# Fitting a nanobody to a Bacteroidales nucleotidyltransferase domain

## The starting design and how it sits

The target is a polymerase nucleotidyl transferase domain-containing protein from Bacteroidales, and the sequence used may be one domain of it. Proteins of this family typically transfer nucleotides onto other molecules.

Target sequence: MKQQIINKLRGFFSLQPIEKAWVFGSCSRGEETKDSDIDILVRFDSHARITLFKYAGMVEALSQLLHRKVDLVEEGQLKDFAVSSVDRDKILVYEREA

The binder is a nanobody, a single antibody domain that usually grips its target with three loops, CDR1, CDR2 and CDR3.

Starting binder sequence: QVQLQESGGGLVQAGGSLRLSCAASGTIESIDYMGWYRQAPGKERELVASISSGGDPEYADSVKGRFTISRDNAKNTVYLQMNSLKPEDTAVYYCAVLARDRGLGGLRGLYWGQGTQVTVSS

Modelled complex:
Amino acid sequence: MKQQIINKLRGFFSLQPIEKAWVFGSCSRGEETKDSDIDILVRFDSHARITLFKYAGMVEALSQLLHRKVDLVEEGQLKDFAVSSVDRDKILVYEREA
Amino acid sequence: QVQLQESGGGLVQAGGSLRLSCAASGTIESIDYMGWYRQAPGKERELVASISSGGDPEYADSVKGRFTISRDNAKNTVYLQMNSLKPEDTAVYYCAVLARDRGLGGLRGLYWGQGTQVTVSS
């Protein structure tokens, strides 16, 4: 994962109602190509109301910022070992300061 | 896995009407929002309308008063009634849902349909 990409993500997320964000998938494992999707896991602020417009807007803005397809996934309840796979791979790239 | 099935596109004369449908299926825990985007050739994809699980709609200014979004929560289906169609409404219309996937521990994600063509002739 290039530091330039991490810096862009941090700058973008600082302007959003996001508590934490991680990268996972091929980019977190160093297996990405120049055409690879960027998989991002987020935890939104607990009081944020995230509409479809807001969510899709973030995905589009990130895709334009990074010149890649971005998959944005929000944390859920951990009830499945598929979620455990994401937890193993994920790398923290943004956390809001208290 | 969440899948979306779109229908209802086609060719219509200006001033006419079309009704789009999109059914969501798969391992759905919940669907917070359903909506429609469109993309005309050479333009960016734009949001047309969305509707919350509680039935609260939101519309792009360009379609207010002409388009009506609705959903049937029992069928996980969203509809877009498009009236008074204009040539500038010509685009590929994409269904979008913001849903939590039961098989993935409730991760919430944005899911897209493959798109349906709407062509409005003058």

Residues are counted straight along each chain, not by an antibody numbering scheme. Structures and outcomes alike are computed, not measured: each verdict on binding reflects how a structure prediction model judged the interface.

In the starting model, one half of the interface is greasy. Binder residues Y33 (CDR1), Y37 and L47 (framework), S50 and E58 (CDR2), and A96, L98 and L110 (CDR3) gather around the target's helical residues L52, F53, Y55 and A56. The other half is more charged. There, CDR3 runs beside a target strand that includes D71, V73 and E74. Binder R100 and R108 both form salt bridges with E74, while L107 rests on V73, E75 and V83.

Each step below tried one or more edits on the working design, the best version so far.

## CDR1 and the length of CDR3

Step 1 was Y33I/G105Q/L107W. In this model, the edits appeared to leave the binder far worse at binding the target. Y33 had rested on target T51 and L52, and L107 on V73, E75 and V83, while G105 made only light contact. The model did not settle on a pose for the variant, so its new contacts can't be read. One possible reason is that tryptophan was too bulky for the space leucine had filled. The starting design remained the working design.

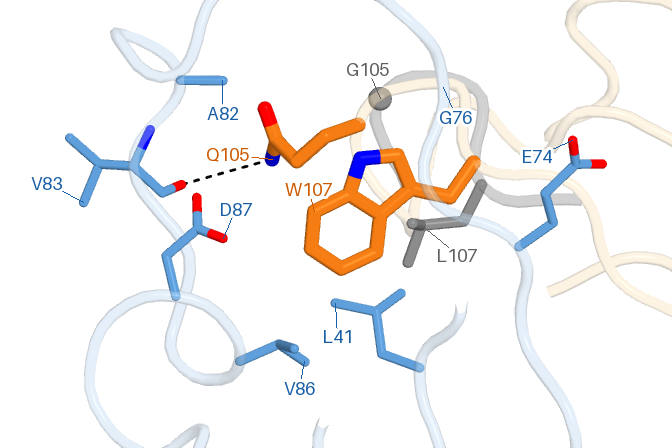
The L107W and G105Q edits near target residues E74, G76, A82 and V83, with the old side chains in gray, the new ones in orange and the target's residues in blue. Here and below, any dashes link polar atoms that lie close in one sampled model; the text follows the consensus of the predictions, so the two can differ.

Step 2 was L104P/G106P, in the middle of CDR3. Predicted binding by this variant trailed that of the working design by a wide margin. Both original residues touched the target only lightly, L104 near D80, A82 and V83, and G106 near G76 and Q77. Proline restricts the backbone, so the loop may have lost a shape it needed, though without a dependable pose this is a guess. The starting design was kept.

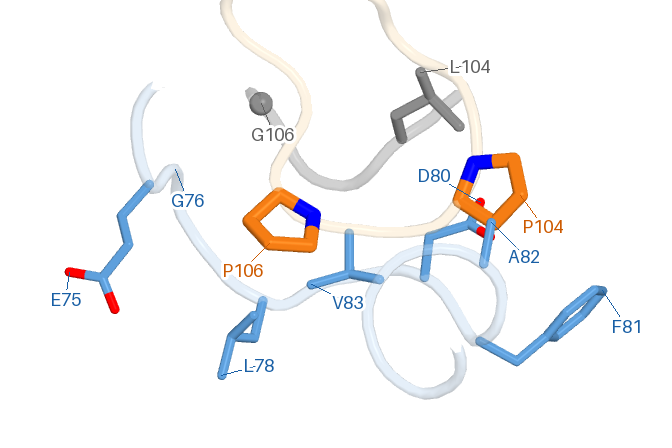
The L104P and G106P edits near target residues G76, D80, A82 and V83, laid onto the earlier design's pose.

Step 3 was G35N/Y59T. After these edits, the binder was predicted to hold on to the target much more loosely than the working design did. G35, in CDR1, lightly touched target L52; Y59, in CDR2, had no lasting contact. Asparagine adds a polar side chain where glycine had none, which may have crowded L52. The pose was too uncertain to check, and the starting design stayed in place.

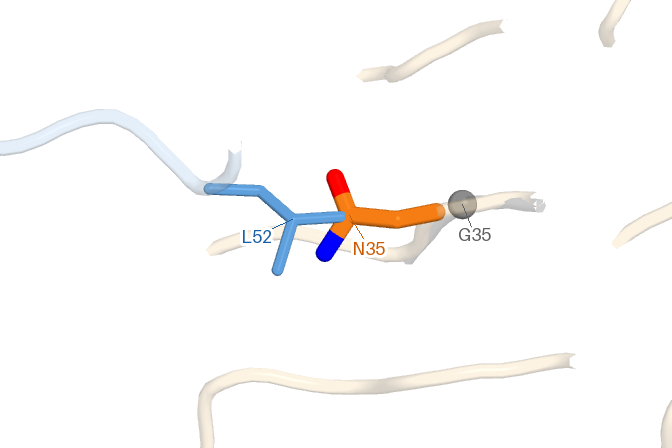
The G35N edit beside target residue L52, laid onto the earlier design's pose.

Step 4 was L98I/R108N, both in CDR3. The model suggested that the pair strongly hinders recognition of the target. L98 had rested on L52 and Y55. R108 had formed a salt bridge with E74, and its backbone hydrogen-bonded to both Y55 and E74. Asparagine carries no charge, so loss of the salt bridge is a likely contributor, but the two edits can't be separated. The starting design was not replaced.

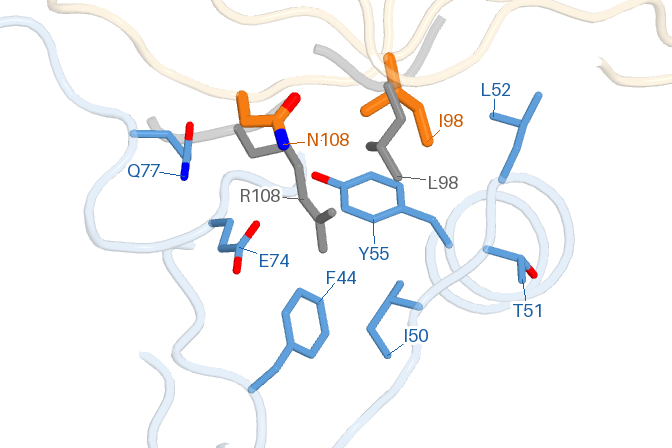
The L98I and R108N edits near target residues L52, Y55 and E74.

Step 5 was G35V/G105A. The predicted binding outlook was strongly negative. Valine put a greasy, branched side chain at the CDR1 position beside L52, while alanine added a single methyl group at G105, which had brushed against target residues 77 to 80 and V83. Added bulk at G35 may again have been the problem, but the model gave no trustworthy pose to confirm it. The next step also began from the starting design.

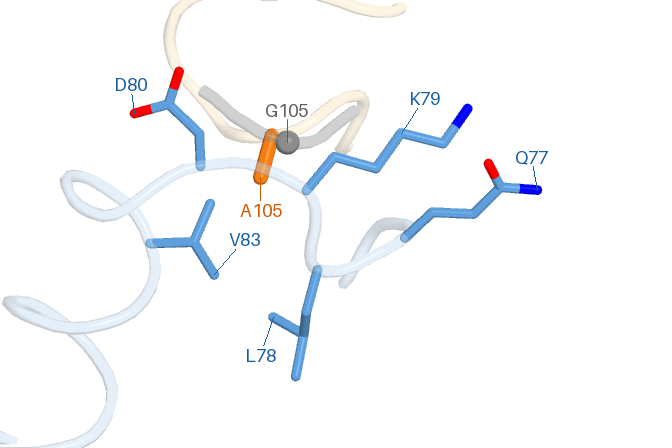
The G105A edit near target residues Q77, L78, K79, D80 and V83, laid onto the earlier design's pose.

## Y33, S50 and the middle of CDR3

Step 6 was Y33F/G105R. In this model, the edits appeared to leave the binder worse at binding the target, though by less than in the steps before. Phenylalanine keeps tyrosine's ring and drops only its hydroxyl, so the polar group may matter beside T51 and L52. Arginine at 105 is an equally open suspect here, since the variant's contacts were not resolved. The starting design carried on.

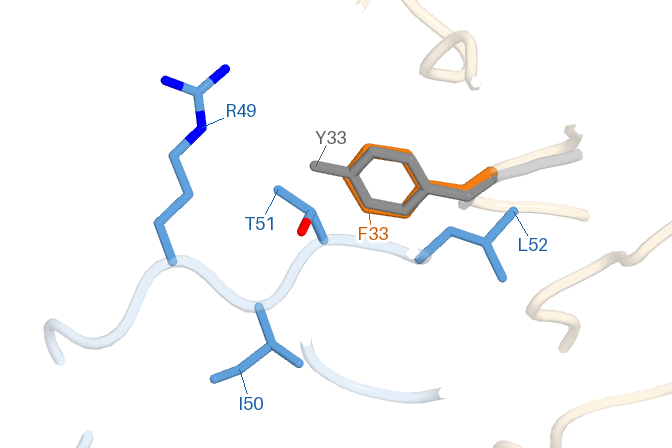
The Y33F edit near target residues R49, I50, T51 and L52.

Step 7 was Y33A/S50V. Predicted binding by this variant fell far short of the working design's. Alanine removes the whole tyrosine ring that had covered T51 and L52. S50, in CDR2, had sat against L52 and F53, and valine swapped its small polar side chain for a greasier one. Losing the ring is a plausible cause, but no reliable pose emerged to weigh it against the S50 change. The starting design held its place.

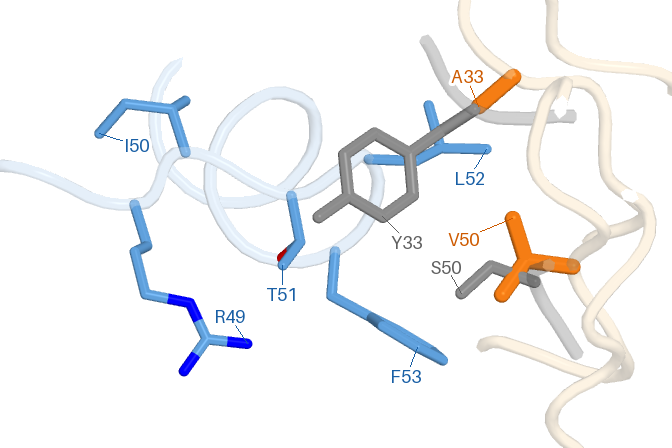
The Y33A and S50V edits near target residues T51, L52 and F53.

Step 8 was G105R/L107V. After these edits, the binder was predicted to hold on about as tightly as the working design. The arginine found no lasting partner on the target. Valine, one carbon shorter than leucine, kept its contact with V73 but lost those with E75 and V83. It is still greasy, which may be why the trim was tolerated. With no gain predicted, the starting design stayed the working design.

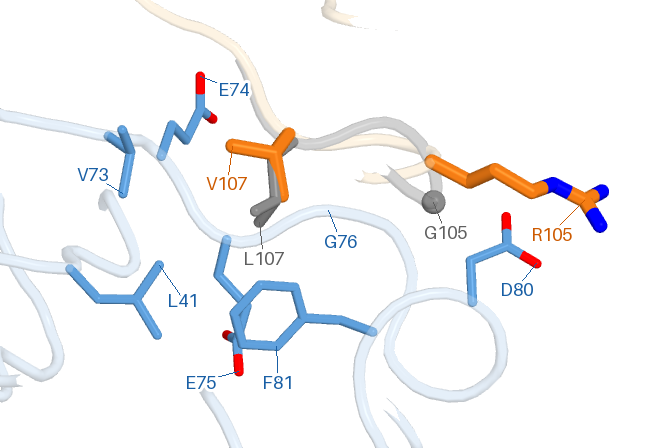
The G105R and L107V edits near target residues V73, E74, E75 and D80.

Step 9 was S50R/G103L/L104G. The model suggested that this trio badly hinders recognition of the target. Arginine put a long, charged side chain where a small serine had met L52 and F53. In CDR3, G103 and L104 had made only light contact around D80 and A82, and the edits swapped which of them was the glycine. Arginine's size and charge suit that greasy patch poorly, a likely but unproven cause. The starting design was retained.

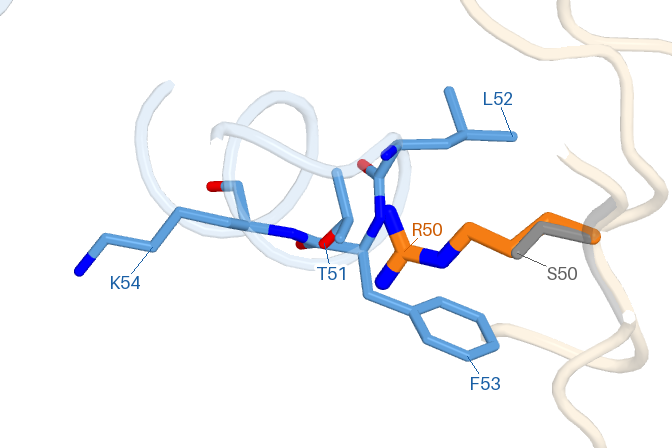
The S50R edit near target residues T51, L52, F53 and K54, laid onto the earlier design's pose.

## CDR3 beside the acidic strand

Step 10 was Y33I/L98N/G106N. The predicted binding outlook was negative, if less severely than for step 9. Y33 and L98 had both met L52, and L98 had also met Y55. Isoleucine gives up tyrosine's ring and hydroxyl, while asparagine puts a polar group into a greasy contact. Either could have weakened the helix side of the interface, but the uncertain pose leaves them tangled together. The starting design went forward.

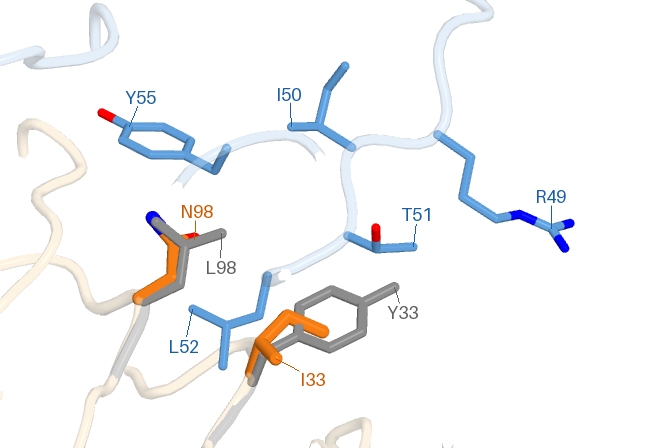
The Y33I and L98N edits near target residues T51, L52 and Y55, laid onto the earlier design's pose.

Step 11 was L107R/R108W. In this model, the edits appeared to leave the binder far worse at binding the target. They moved the positive charge from 108 to 107. That removed the side chain that had paired with E74 and put a charge where leucine had met V73 and V83. Both changes run against the chemistry of their surroundings, which may explain the result, although the new contacts couldn't be resolved. The starting design was unchanged.

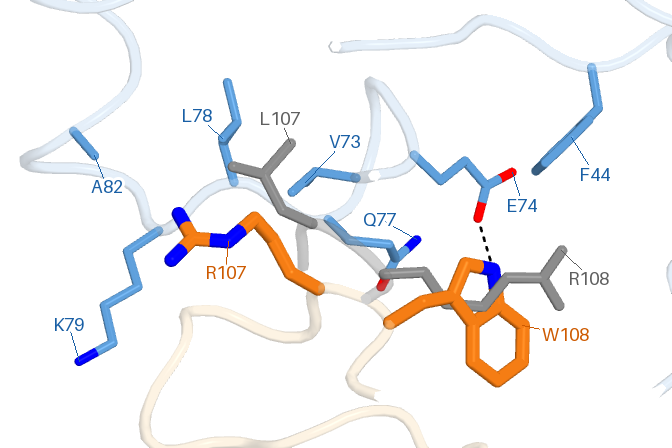
The L107R and R108W edits near target residues V73, E74, Q77 and A82.

Step 12 was E29D/G109K. Predicted binding by this variant far surpassed that of the working design. G109 had only brushed Y55 and L72; K109 formed a salt bridge with D71. Residue 29, in CDR1, had no lasting contact either before or after. Some greasy contacts disappeared, including those of S50 and E58 with F53 and of L107 with V83. The new charge pair probably outweighed them, though the two edits were not tested apart. This variant became the working design.

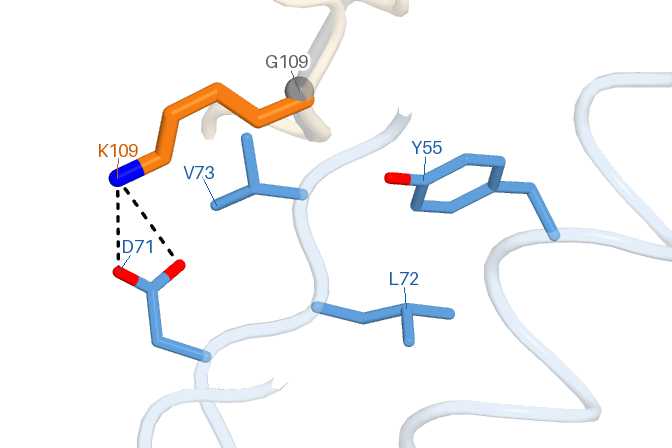
The G109K edit near target residues Y55, D71, L72 and V73.

Step 13 was D29L/D101N/R108K, added to that design. After these edits, the binder was predicted to hold on to the target more tightly than the working design did. L29 now rested on target L78, where D29 had touched nothing lasting. N101, like D101, had no steady contact. K108 kept everything R108 had, including the salt bridge with E74, as might be expected from another positive side chain. The greasy L29 contact is the visible gain, but credit can't be divided among the three. This variant became the working design.

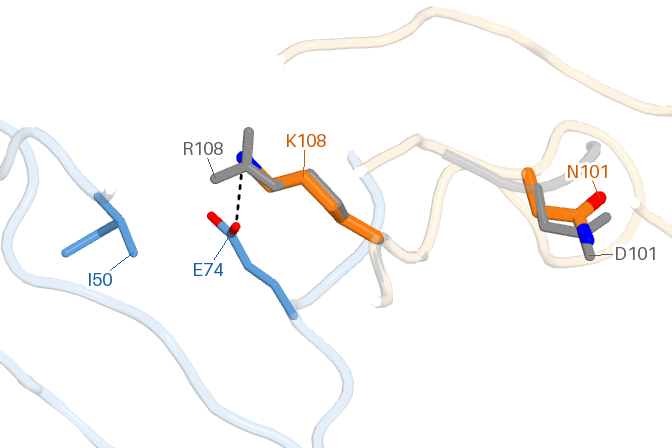
The R108K and D101N edits near target residues I50 and E74.

## CDR1, CDR2 and both ends of CDR3

Step 14 was Y33L/S50L. The model suggested that the pair strongly hinders recognition of the target. Here the binder shifted on the target. L33 rested on L52 and F53, and L50 on F53. R45 gained a salt bridge with E60, but Y37 and A96 lost L52, and L47 lost F53. Two larger, greasy side chains in place of serine and tyrosine may have disturbed a patch that already fitted. The step 13 design stayed the working design.

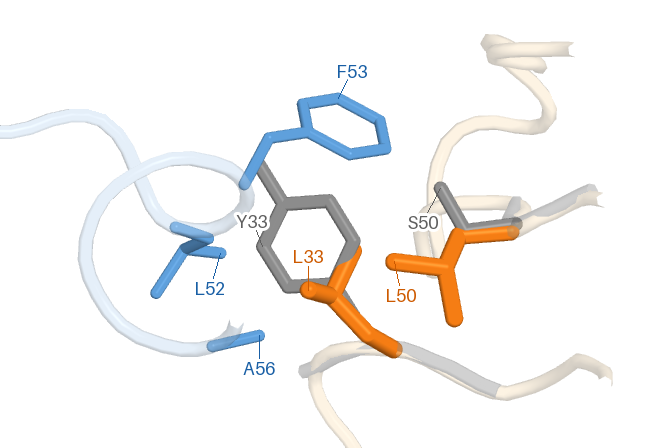
The Y33L and S50L edits near target residues L52, F53 and A56, with the old binder laid onto the new pose.

Step 15 was Y33T/L104Y. The predicted binding outlook was strongly negative. T33 kept L52 but lost T51, while Y104 reached F24. L107 and K109 also gained greasy contacts, yet R100 lost both its salt bridge with E74 and its side chain's hydrogen bond to the backbone of E75. Losing that charge pair is a reasonable explanation. The step 13 design was kept.

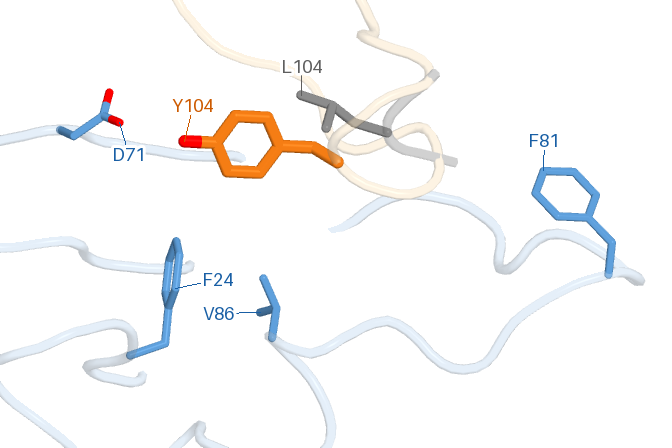
The L104Y edit near target residues F24, D71, F81 and V86.

Step 16 was L104V/K109H/L110Y. In this model, the edits appeared to leave the binder far worse at binding the target. K109 had paired with D71, and L110 had rested on Y55 and A56; L104 touched only V83, and lightly. Histidine is mostly uncharged at neutral pH, so the D71 pairing was probably weakened, but the pose was unclear and three edits share the result. The step 13 design remained in use.

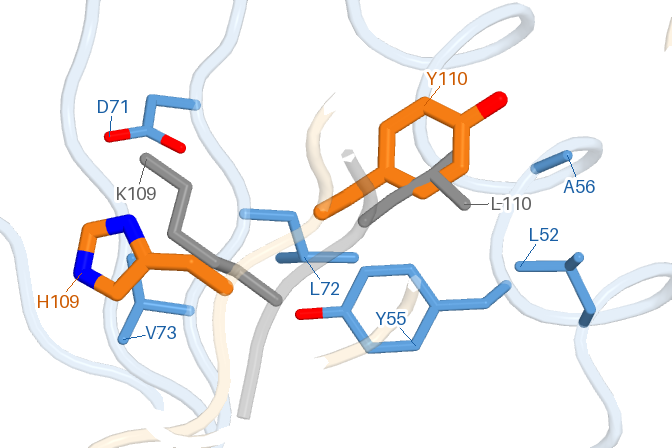
The K109H and L110Y edits near target residues Y55, A56, D71 and V73.

Step 17 was L29S/G103W. Predicted binding by this variant trailed that of the working design. Serine, small and polar, lost the contact with L78. Tryptophan, despite its size, found no lasting partner. The lost greasy contact fits the result, though the tryptophan may have done harm of its own. The step 13 design was not displaced.

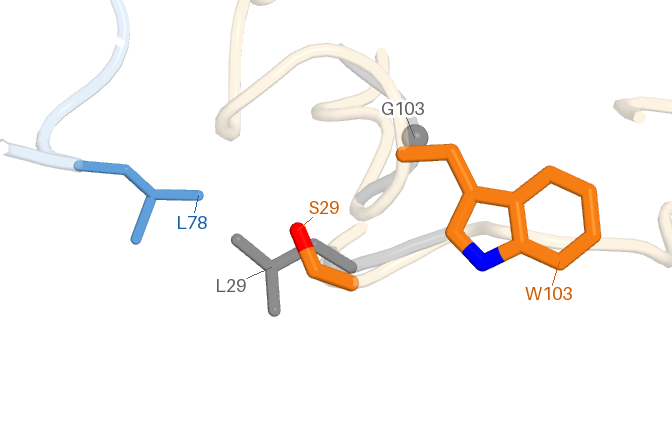
The L29S and G103W edits, with target residue L78.

Step 18 was G35S/S50G. After these edits, the binder was predicted to hold on far more loosely than the working design did. Serine added a small polar group at 35, and glycine stripped one from 50; both positions face L52. Even these modest changes in size may matter there, but no clear pose was available to show how. The step 13 design remained the working design.

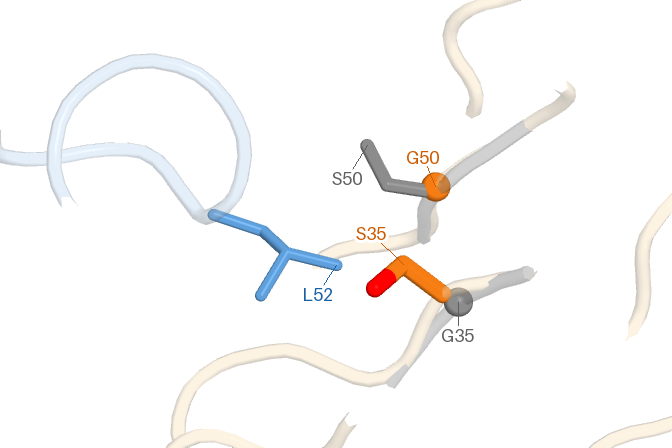
The G35S and S50G edits beside target residue L52, laid onto the earlier design's pose.

The best design overall was therefore the one from step 13, predicted to bind far better than the start. It differs at four positions: E29L, D101N, R108K and G109K.

Final binder sequence: QVQLQESGGGLVQAGGSLRLSCAASGTILSIDYMGWYRQAPGKERELVASISSGGDPEYADSVKGRFTISRDNAKNTVYLQMNSLKPEDTAVYYCAVLARNRGLGGLKKLYWGQGTQVTVSS

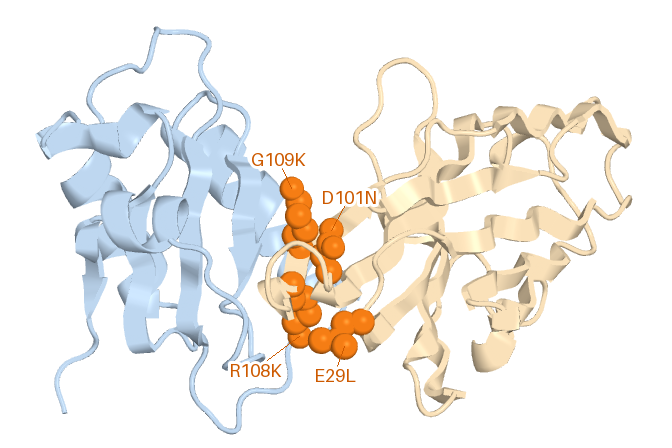
The whole final complex, with the target in pale blue, the binder in pale orange and the side chains that differ from the start as orange spheres.

## What this target wants from a binder

The predictions favor a binder that is greasy toward the helix and positively charged toward the acidic strand.

Around L52 and F53, they favor tyrosine at 33 and serine at 50. Isoleucine, phenylalanine, alanine, leucine and threonine at 33 all came with weaker predicted binding, and none keeps both the ring and the hydroxyl. At 50, valine, arginine, leucine and glycine fared no better, and none is both small and polar. Glycine at 35 also looks worth keeping, since asparagine, valine and serine all accompanied large losses. Every one of these edits had a partner, so the pattern is suggestive, not proven.

Along CDR3, the predictions favor positive charge facing the acids: lysine at 109 for D71, and arginine or lysine at 108 for E74. Uncharged replacements at 108 went with large losses, as did histidine at 109. R100, never edited, also pairs with E74 in the final model. Leucine suits 98 and 110, beside Y55, while 107 seems to want a modest greasy side chain: leucine or valine, but not tryptophan or arginine. At 29, a greasy residue that can reach L78 looks useful.

The middle of CDR3 calls for caution. Larger residues at 103 and 106, and every replacement tried at 104, appeared only in weaker variants, though always alongside other edits. Position 105 is less clear, because arginine there was tolerated beside L107V. Overall, the predictions favor adding charge or grease where the target offers a match, and leaving the close-fitting patch around L52 alone.